The target is Fe-S cluster protector protein from Nitrospirota, possibly a single domain of it: MNARSTHMPQDVQRIARQGGTFMSEIHCLKCEQPTEEITEPIFMGKLEKEIKNNVCQACWDEWNKPGGVKTMVINEYHLNLGDENGRATLKKQMRAFFKLPDADVEFKDYRT

The starting design is a 76-residue minibinder: QSEEQRILIIKLKAEIEKLREEIKGISSSMKLLIKQFKSGKISKLDFIYFLLDFMEEMKETKKELKEVKEALRALQ

Predicted structure:
């Protein structure tokens, strides 16, 4: 019953809900809507900040999930991720998929 | 000696510090990656991809650091 005896004003309730929404939303270039930001490390090195600033959690999950877009790209282009050129190709496709600036290639969605 | 040279020395020292922080960040990211791979959160394929990229970034950043340090030494 501590919540009642320490009464939380409606201002605090609204701030907590808006704070979660405020902290959780970015403008996603891929889906073109304000959506929930990425909340985990993604191990993308010097690209990580650009991705987190411009790509929402849902679009990142679509790329990164098992059997997702990343997997499709690796398989369709026969990429060898042990090779620097294979990794560079994967990053170019990722940039195009997320509609990040300066994409050098057009993304083709072979899932459909 | 000159004001332009003094400003350049300050910029090179700042660049060195920036690159040192980048190396620390890469190292921390690699440690977290290994921890998450050992806990089963990351597939073998993803682990190889992320790790090799971190290793290349580390190599590139250390090369830049060496070059900036040499440029600073040449001014002093």
């Amino acid at each position: 019953m501590n919540a009642r005896s320490t009464h939380m004003p409606q201002d605090v309730q609204r701030i907590a809900r808006q704070g979660g929404t405020f902290m959780s939303e970015i403008h996603c270039l891929k889906c073109e809507q304000p959506t929930e930001e990425i909340t985990e490390p993604i191990f993308m090195g010097k690209l990580e900040k650009e991705i987190k600033n411009n790509v929402c959690q849902a679009c990142w999950d679509e790329w990164n999930k098992p059997g997702g877009v990343k997997t499709m790209v690796i398989n369709e282009y026969h990429l060898n991720l042990g090779d620097e050129n294979g990794r560079a190709t994967l990053k170019k496709q990722m940039r195009a998929f997320f509609k990040l600036p300066d994409a050098d290639v057009e993304f083709k969605d072979y899932r459909t | 000696q000159s004001e332009e040279q003094r400003i350049l020395i300050i910029k090179l020292k700042a660049e060195i510090e920036k690159l040192r922080e980048e190396i620390k960040g890469i190292s921390s990211s690699m440690k977290l990656l290994i921890k998450q791979f050992k806990s089963g959160k990351i597939s073998k394929l993803d682990f190889i991809y992320f790790l090799l990229d971190f290793m290349e970034e580390m190599k590139e950043t250390k090369k830049e650091l060496k070059e900036v340090k040499e440029a600073l030494r040449a001014l002093q």

The site combines a target loop, P41 to K46, with a patch formed by L81, G82, R87 and L90. The loop's F43 is surrounded by binder L32, L33 and Q36 from helix 1, I42 from the connecting loop, and F50 and F54 from helix 2. Further helix 2 residues, L45, Y49 and L52, cover the patch, while acidic side chains pair with target K46, K70, R87 and K91.

All structures and effects described here are computational predictions, judged at the interface, with nothing measured. Each candidate is compared with its parent, the best design up to that point. Mutations are always in the binder.

## Candidate 1

I26F ranks lower than the parent. In helix 1, I26 makes no lasting contact with the target, whereas the larger phenylalanine reaches target K46. An aromatic ring can lie along a lysine's hydrocarbon stem, but the added contact brings no benefit in this setting, and the contacts do not show why.

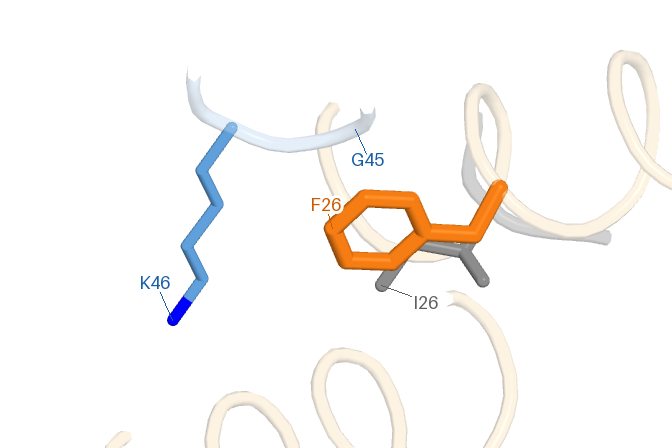
I26F beside target G45 and K46, with the old side chain in gray, the new one in orange and target residues in blue. Each close-up shows one of several predicted models, with close polar atoms joined by dashes; the description keeps to bonds found in a majority of the models.

## Candidate 2

With S29M, D46H and D53E, the design is expected to be a much weaker binder. It has no reliable predicted pose, so only the old contacts can be read. S29 grazes target F43, D46 forms a salt bridge with target K70, and D53 pairs with target R87 and K91. Histidine gives up a negative charge, while methionine and glutamate need more room; any of these could be responsible.

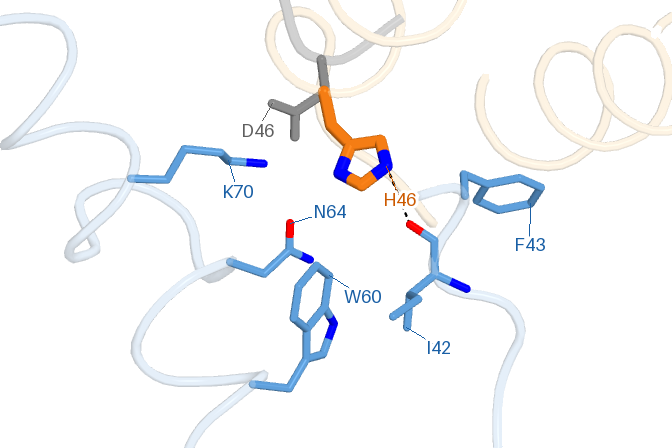
D46H with target I42, F43, W60, N64 and K70.

## Candidate 3

L33V, L45D and F54V together rank far lower, and the binder cannot be placed with confidence. In the parent, L33 and F54 lie against target F43, and L45 against target L81. The valines shrink two walls of the pocket around F43, while aspartate puts a charge beside a hydrophobic residue. Both are plausible costs, but they cannot be separated here.

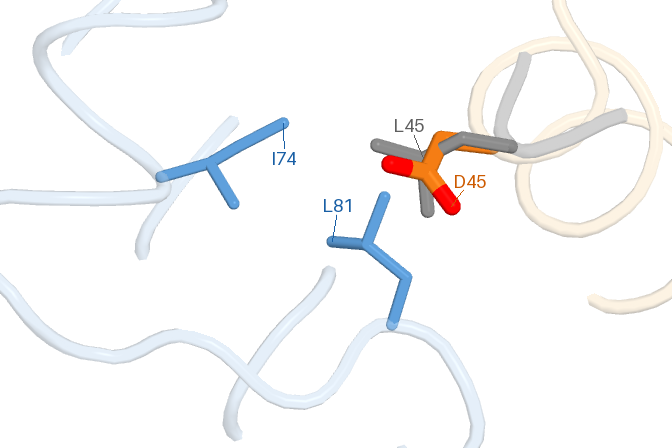
L45D near target I74 and L81.

## Candidate 4

Combining L33F, I42Y and F50L gives a design predicted to bind much more weakly. F33 and Y42 still touch target F43, as their smaller predecessors do, but L50 only brushes target F43 and M44, where F50 sits firmly against F43. Moving aromatic bulk from one side of the pocket to another may spoil its shape even though everything stays largely hydrophobic.

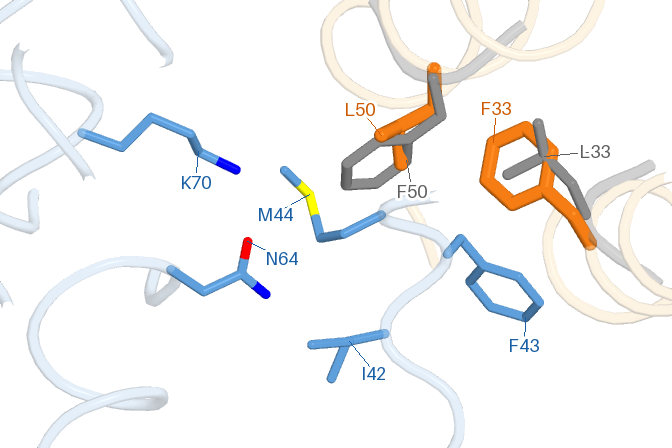
F50L and L33F with target I42, F43, M44, N64 and K70.

## Candidate 5

L32F, D53E and F54A rank far below the parent, yielding no trustworthy pose. L32 ordinarily covers target P41 and F43, with F54 also bearing on F43. This set enlarges one pocket residue and strips the ring from the other. It also lengthens the acid that faces target R87 and K91, so no single cause stands out.

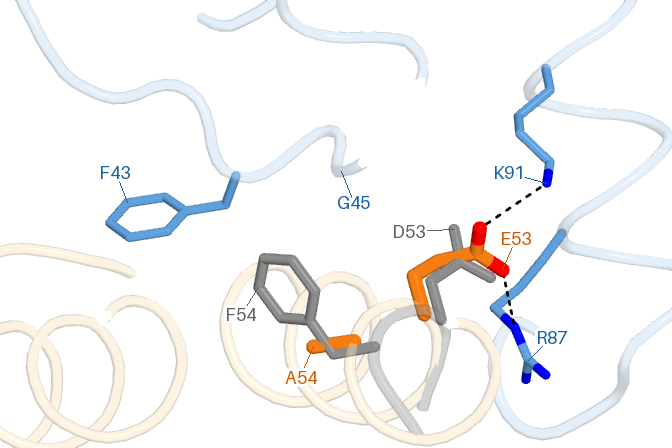
D53E and F54A with target F43, G45, R87 and K91.

## Candidate 6

The candidate carrying S29W, L32I and L52K is expected to be a weaker binder. W29 reaches target P41, F43 and E48, far more than serine does, and binder Y49 adds contacts with target M44 and K91. However, I32 loses target P41, and K52 loses target G82 while staying against R87. Placing a positive charge next to that arginine may offset the extra packing.

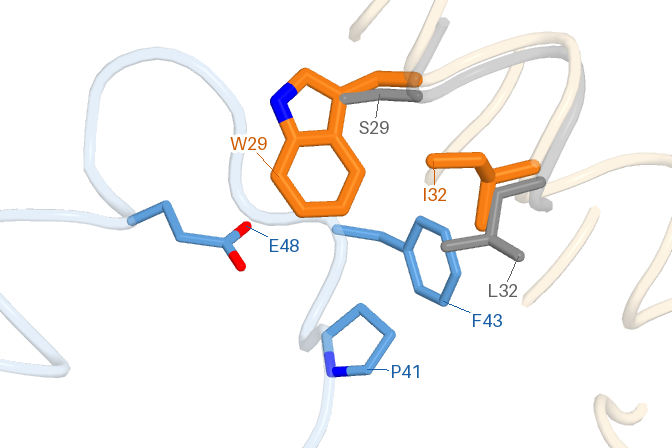
S29W and L32I beside target P41, F43 and E48.

## Candidate 7

L32W, F50L and L52Y send the design far down the ranking. No dependable pose emerges. The mutations put large rings where leucines meet target P41 and F43 (position 32) and target G82 and R87 (position 52), and they remove the F50 ring from beside F43. Crowding and lost packing are both possible explanations.

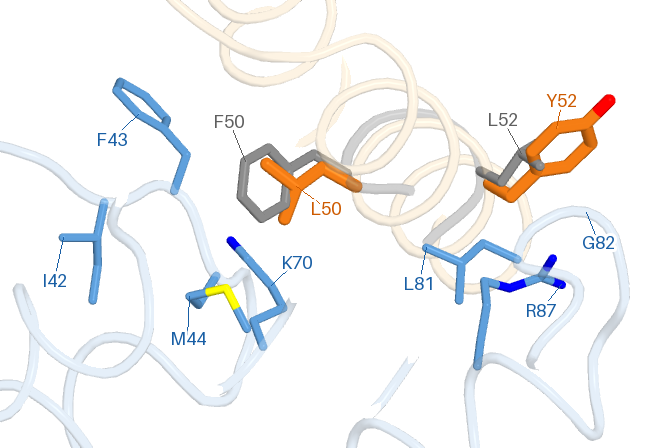
L52Y and F50L with target I42, F43, M44, K70, L81, G82 and R87.

## Candidate 8

I42V ranks about level with the parent, which stays in place. Valine is one carbon shorter, so this binder loop residue now only skims target F43, while binder Y49 picks up target K91. Close contact from position 42 appears dispensable, at least for so small a change.

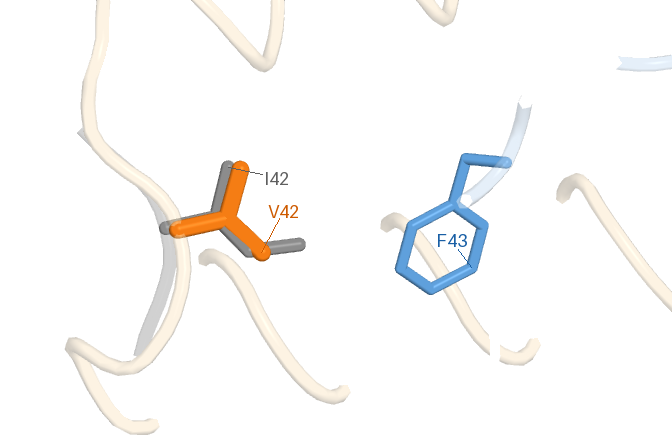
Binder mutation I42V next to target F43.

## Candidate 9

L45I leaves predicted binding essentially unchanged and is not kept. Isoleucine branches closer to the backbone and makes only light contact with target L81, which leucine meets fully. Binder Y49 again gains target K91. This part of the interface seems to tolerate a looser fit.

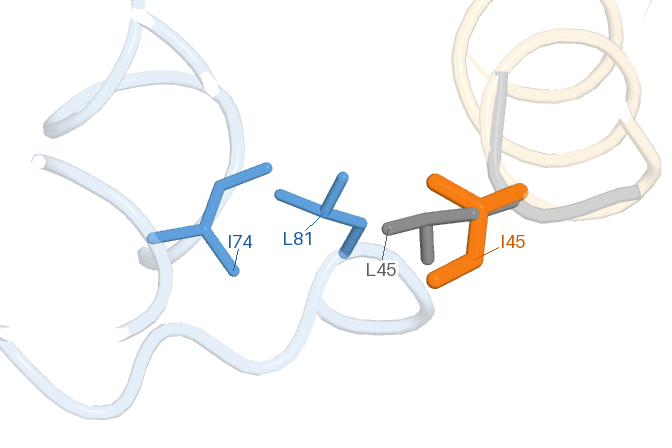
L45I with target I74 and L81.

## Candidate 10

L32W on its own ranks far lower. Tryptophan touches the same target residues as leucine, P41 and F43, and binder Y49 adds target K91, so lost contacts do not account for the drop. The bulky indole probably fits poorly against the target loop. This mutation could be enough to explain candidate 7, without showing that the other two there are harmless.

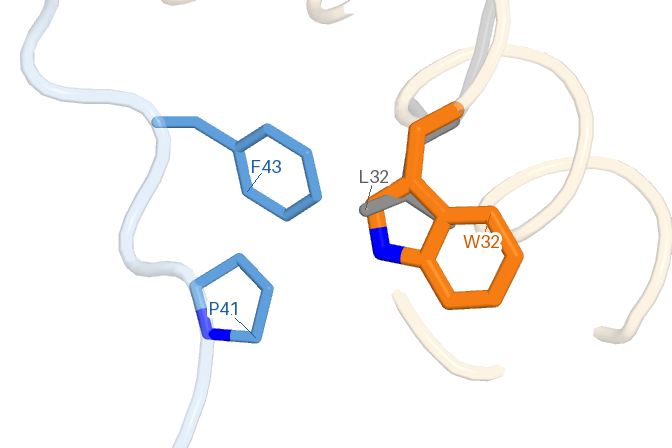
L32W against target P41 and F43.

## Candidate 11

With L33I, the design is expected to be a weaker binder. Position 33 stays against target F43, but binder I42 loses its contact with that ring, while binder Y49 gains target M44 and K91. Leucine and isoleucine are the same size, so shape is the likely issue: the shifted branch may disturb how neighbors settle around F43.

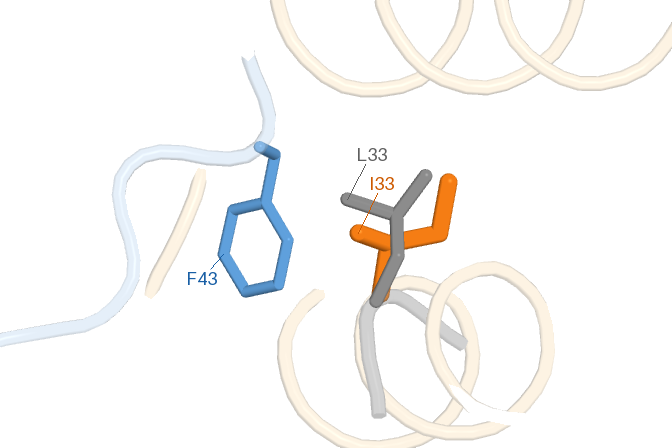
L33I beside target F43.

## Candidate 12

Q36D, D46F and E57Q rank much lower, with no convincing placement on the target. In the parent, Q36 flanks target F43, D46 pairs with target K70, and E57 lies along target G45 and K46, hydrogen bonding to the K46 backbone. The set removes two acids near lysines and adds one beside a hydrophobic ring. Each is chemically unpromising, though none is tested alone.

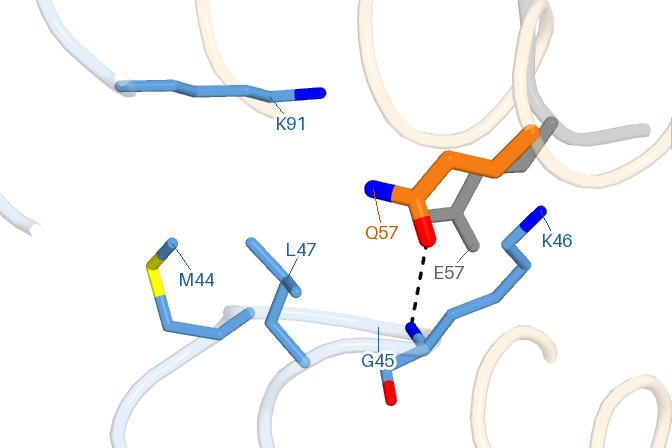
E57Q with target M44, G45, K46, L47 and K91.

## Candidate 13

D53G ranks higher and becomes the new parent. The salt bridges to target R87 and K91 disappear, and glycine makes no steady contact of its own. Instead, binder F50 gains target M44 and binder F54 gains target G45. Removing the side chain may let helix 2 settle closer to the target loop. Salt bridges also carry a cost in displaced water, so these may have contributed less than they seem to.

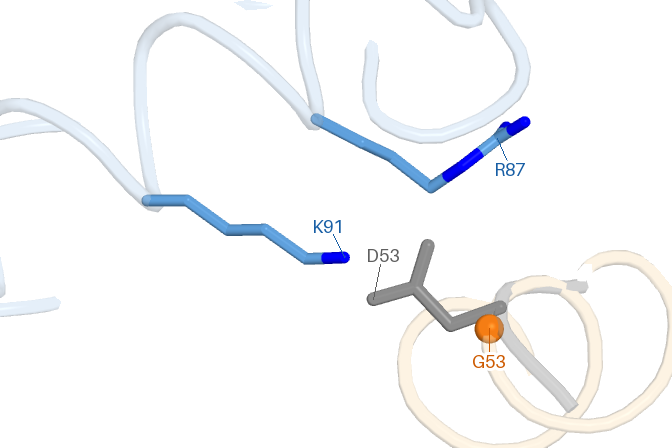
D53G with target R87 and K91.

## Candidate 14

Adding L45Q, Y49F and E57D makes little difference to the ranking, and the parent is retained. Q45 touches target I74 as well as L81. F49 keeps tyrosine's contacts with target L81, R87 and L90 and adds M44 and K91. D57 holds the hydrogen bond to the target K46 backbone but loses G45. Unless the effects cancel, position 45 accepts a neutral polar residue and position 49 can do without its hydroxyl.

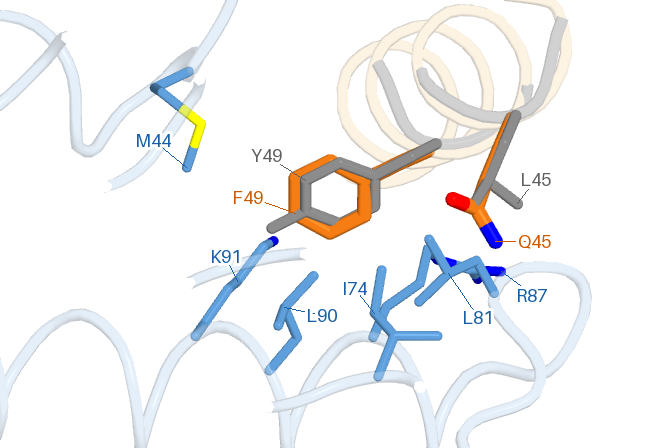
Y49F and L45Q with target M44, I74, L81, R87, L90 and K91.

## Candidate 15

E57D alone is expected to bind about as well as the parent, so it is not adopted. The shorter acid gives up target G45 but still lies against K46 and bonds to its backbone. Binder T61 also forms a hydrogen bond to that lysine. Either length of acid appears able to serve here.

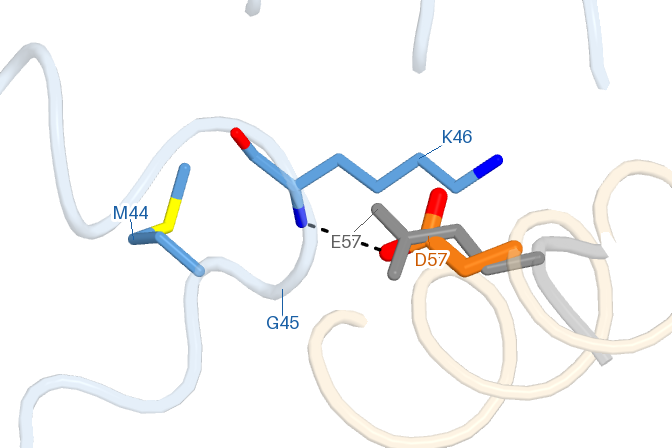
E57D near target M44, G45 and K46.

## Candidate 16

Y49R, F50A and F54H rank far lower and leave the binding pose uncertain. In the parent, Y49 spans target L81, R87 and L90, F50 meets target F43 and M44, and F54 meets target F43 and G45. Replacing all three with charged, tiny or polar side chains probably dismantles the hydrophobic face of helix 2, and arginine may also repel target R87.

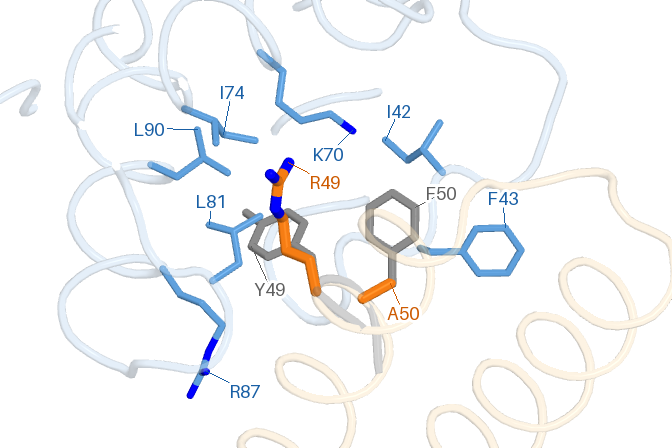
Y49R and F50A, laid onto the earlier design's pose, with target I42, F43, K70, I74, L81, R87 and L90.

## Candidate 17

I26F, F54L and E57D together are expected to give a stronger binder, and all three are carried forward. F26 now rests on target G45 and K46. L54 keeps target F43 but releases G45, as D57 does while preserving its bond to the K46 backbone. Binder E64 gains a salt bridge with target K46.

Alone, I26F ranks lower on the starting design and E57D is neutral, while F54L is never isolated. One reading is that the smaller side chains at 53, 54 and 57 leave room for the new ring against the target loop, but the gain can only be credited to the combination.

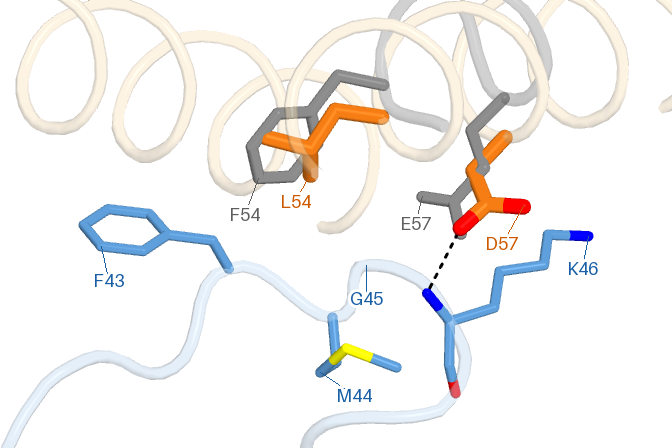
E57D and F54L with target F43, M44, G45 and K46.

## Candidate 18

F26L, S29Q and F50N rank lower than the new parent. Q29 contacts target F43 and hydrogen bonds to the backbone of target M44 and G45. Meanwhile L26 loses target K46, N50 loses target M44, and binder L54 no longer reaches F43. The new hydrogen bonds apparently fail to make up for the reduced hydrophobic cover.

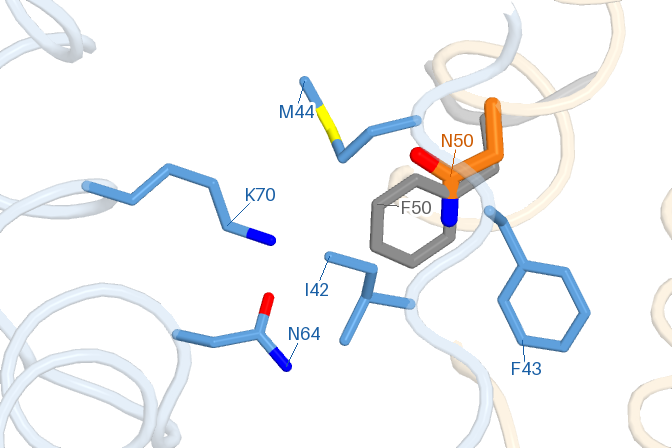
F50N with target I42, F43, M44, N64 and K70.

## The final design

The best design overall is candidate 17, which carries I26F, D53G, F54L and E57D: QSEEQRILIIKLKAEIEKLREEIKGFSSSMKLLIKQFKSGKISKLDFIYFLLGLMEDMKETKKELKEVKEALRALQ

It ranks far higher than the starting design, and its interface is predicted with confidence.

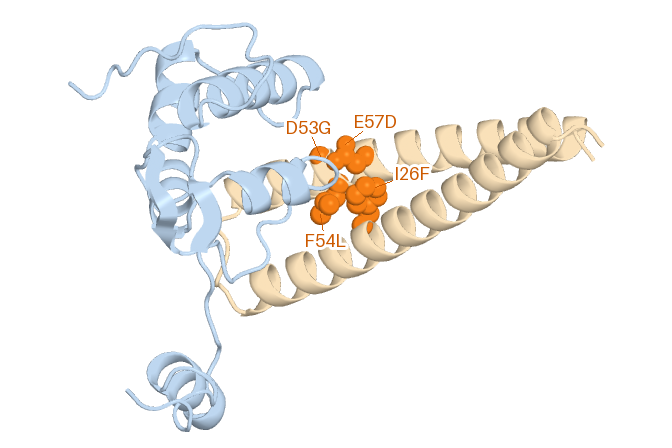
The whole final complex, with the target in pale blue, the binder in pale orange and side chains that differ from the start as orange spheres.

## What this target wants

The predictions favor a closely fitted, mostly hydrophobic pocket around target F43, built from binder L32, L33, F50 and L54 and edged by Q36 and I42. Leucine is preferred at 32 and 33, where tryptophan and isoleucine respectively each lower the ranking. Every candidate that replaces F50 also ranks lower, though always alongside other mutations.

Along target G45 and K46, the favored arrangement is glycine at binder position 53, an acid at 57 that bonds to the backbone, and E64 paired with the lysine. Phenylalanine at 26 is favored only in company with G53, L54 and D57. Elsewhere, the best-ranked designs keep an aromatic ring at 49 over target L81, R87 and L90, leucine at 52, and D46 opposite target K70. Positions 42 and 45 allow modest changes.

The predictions argue against extra bulk at 32 and against stripping several hydrophobic contacts at once, and they suggest caution with positive charges near target R87. They also warn against choosing by contacts alone: a side chain that touches more of the target can rank lower, and giving up salt bridges can rank higher.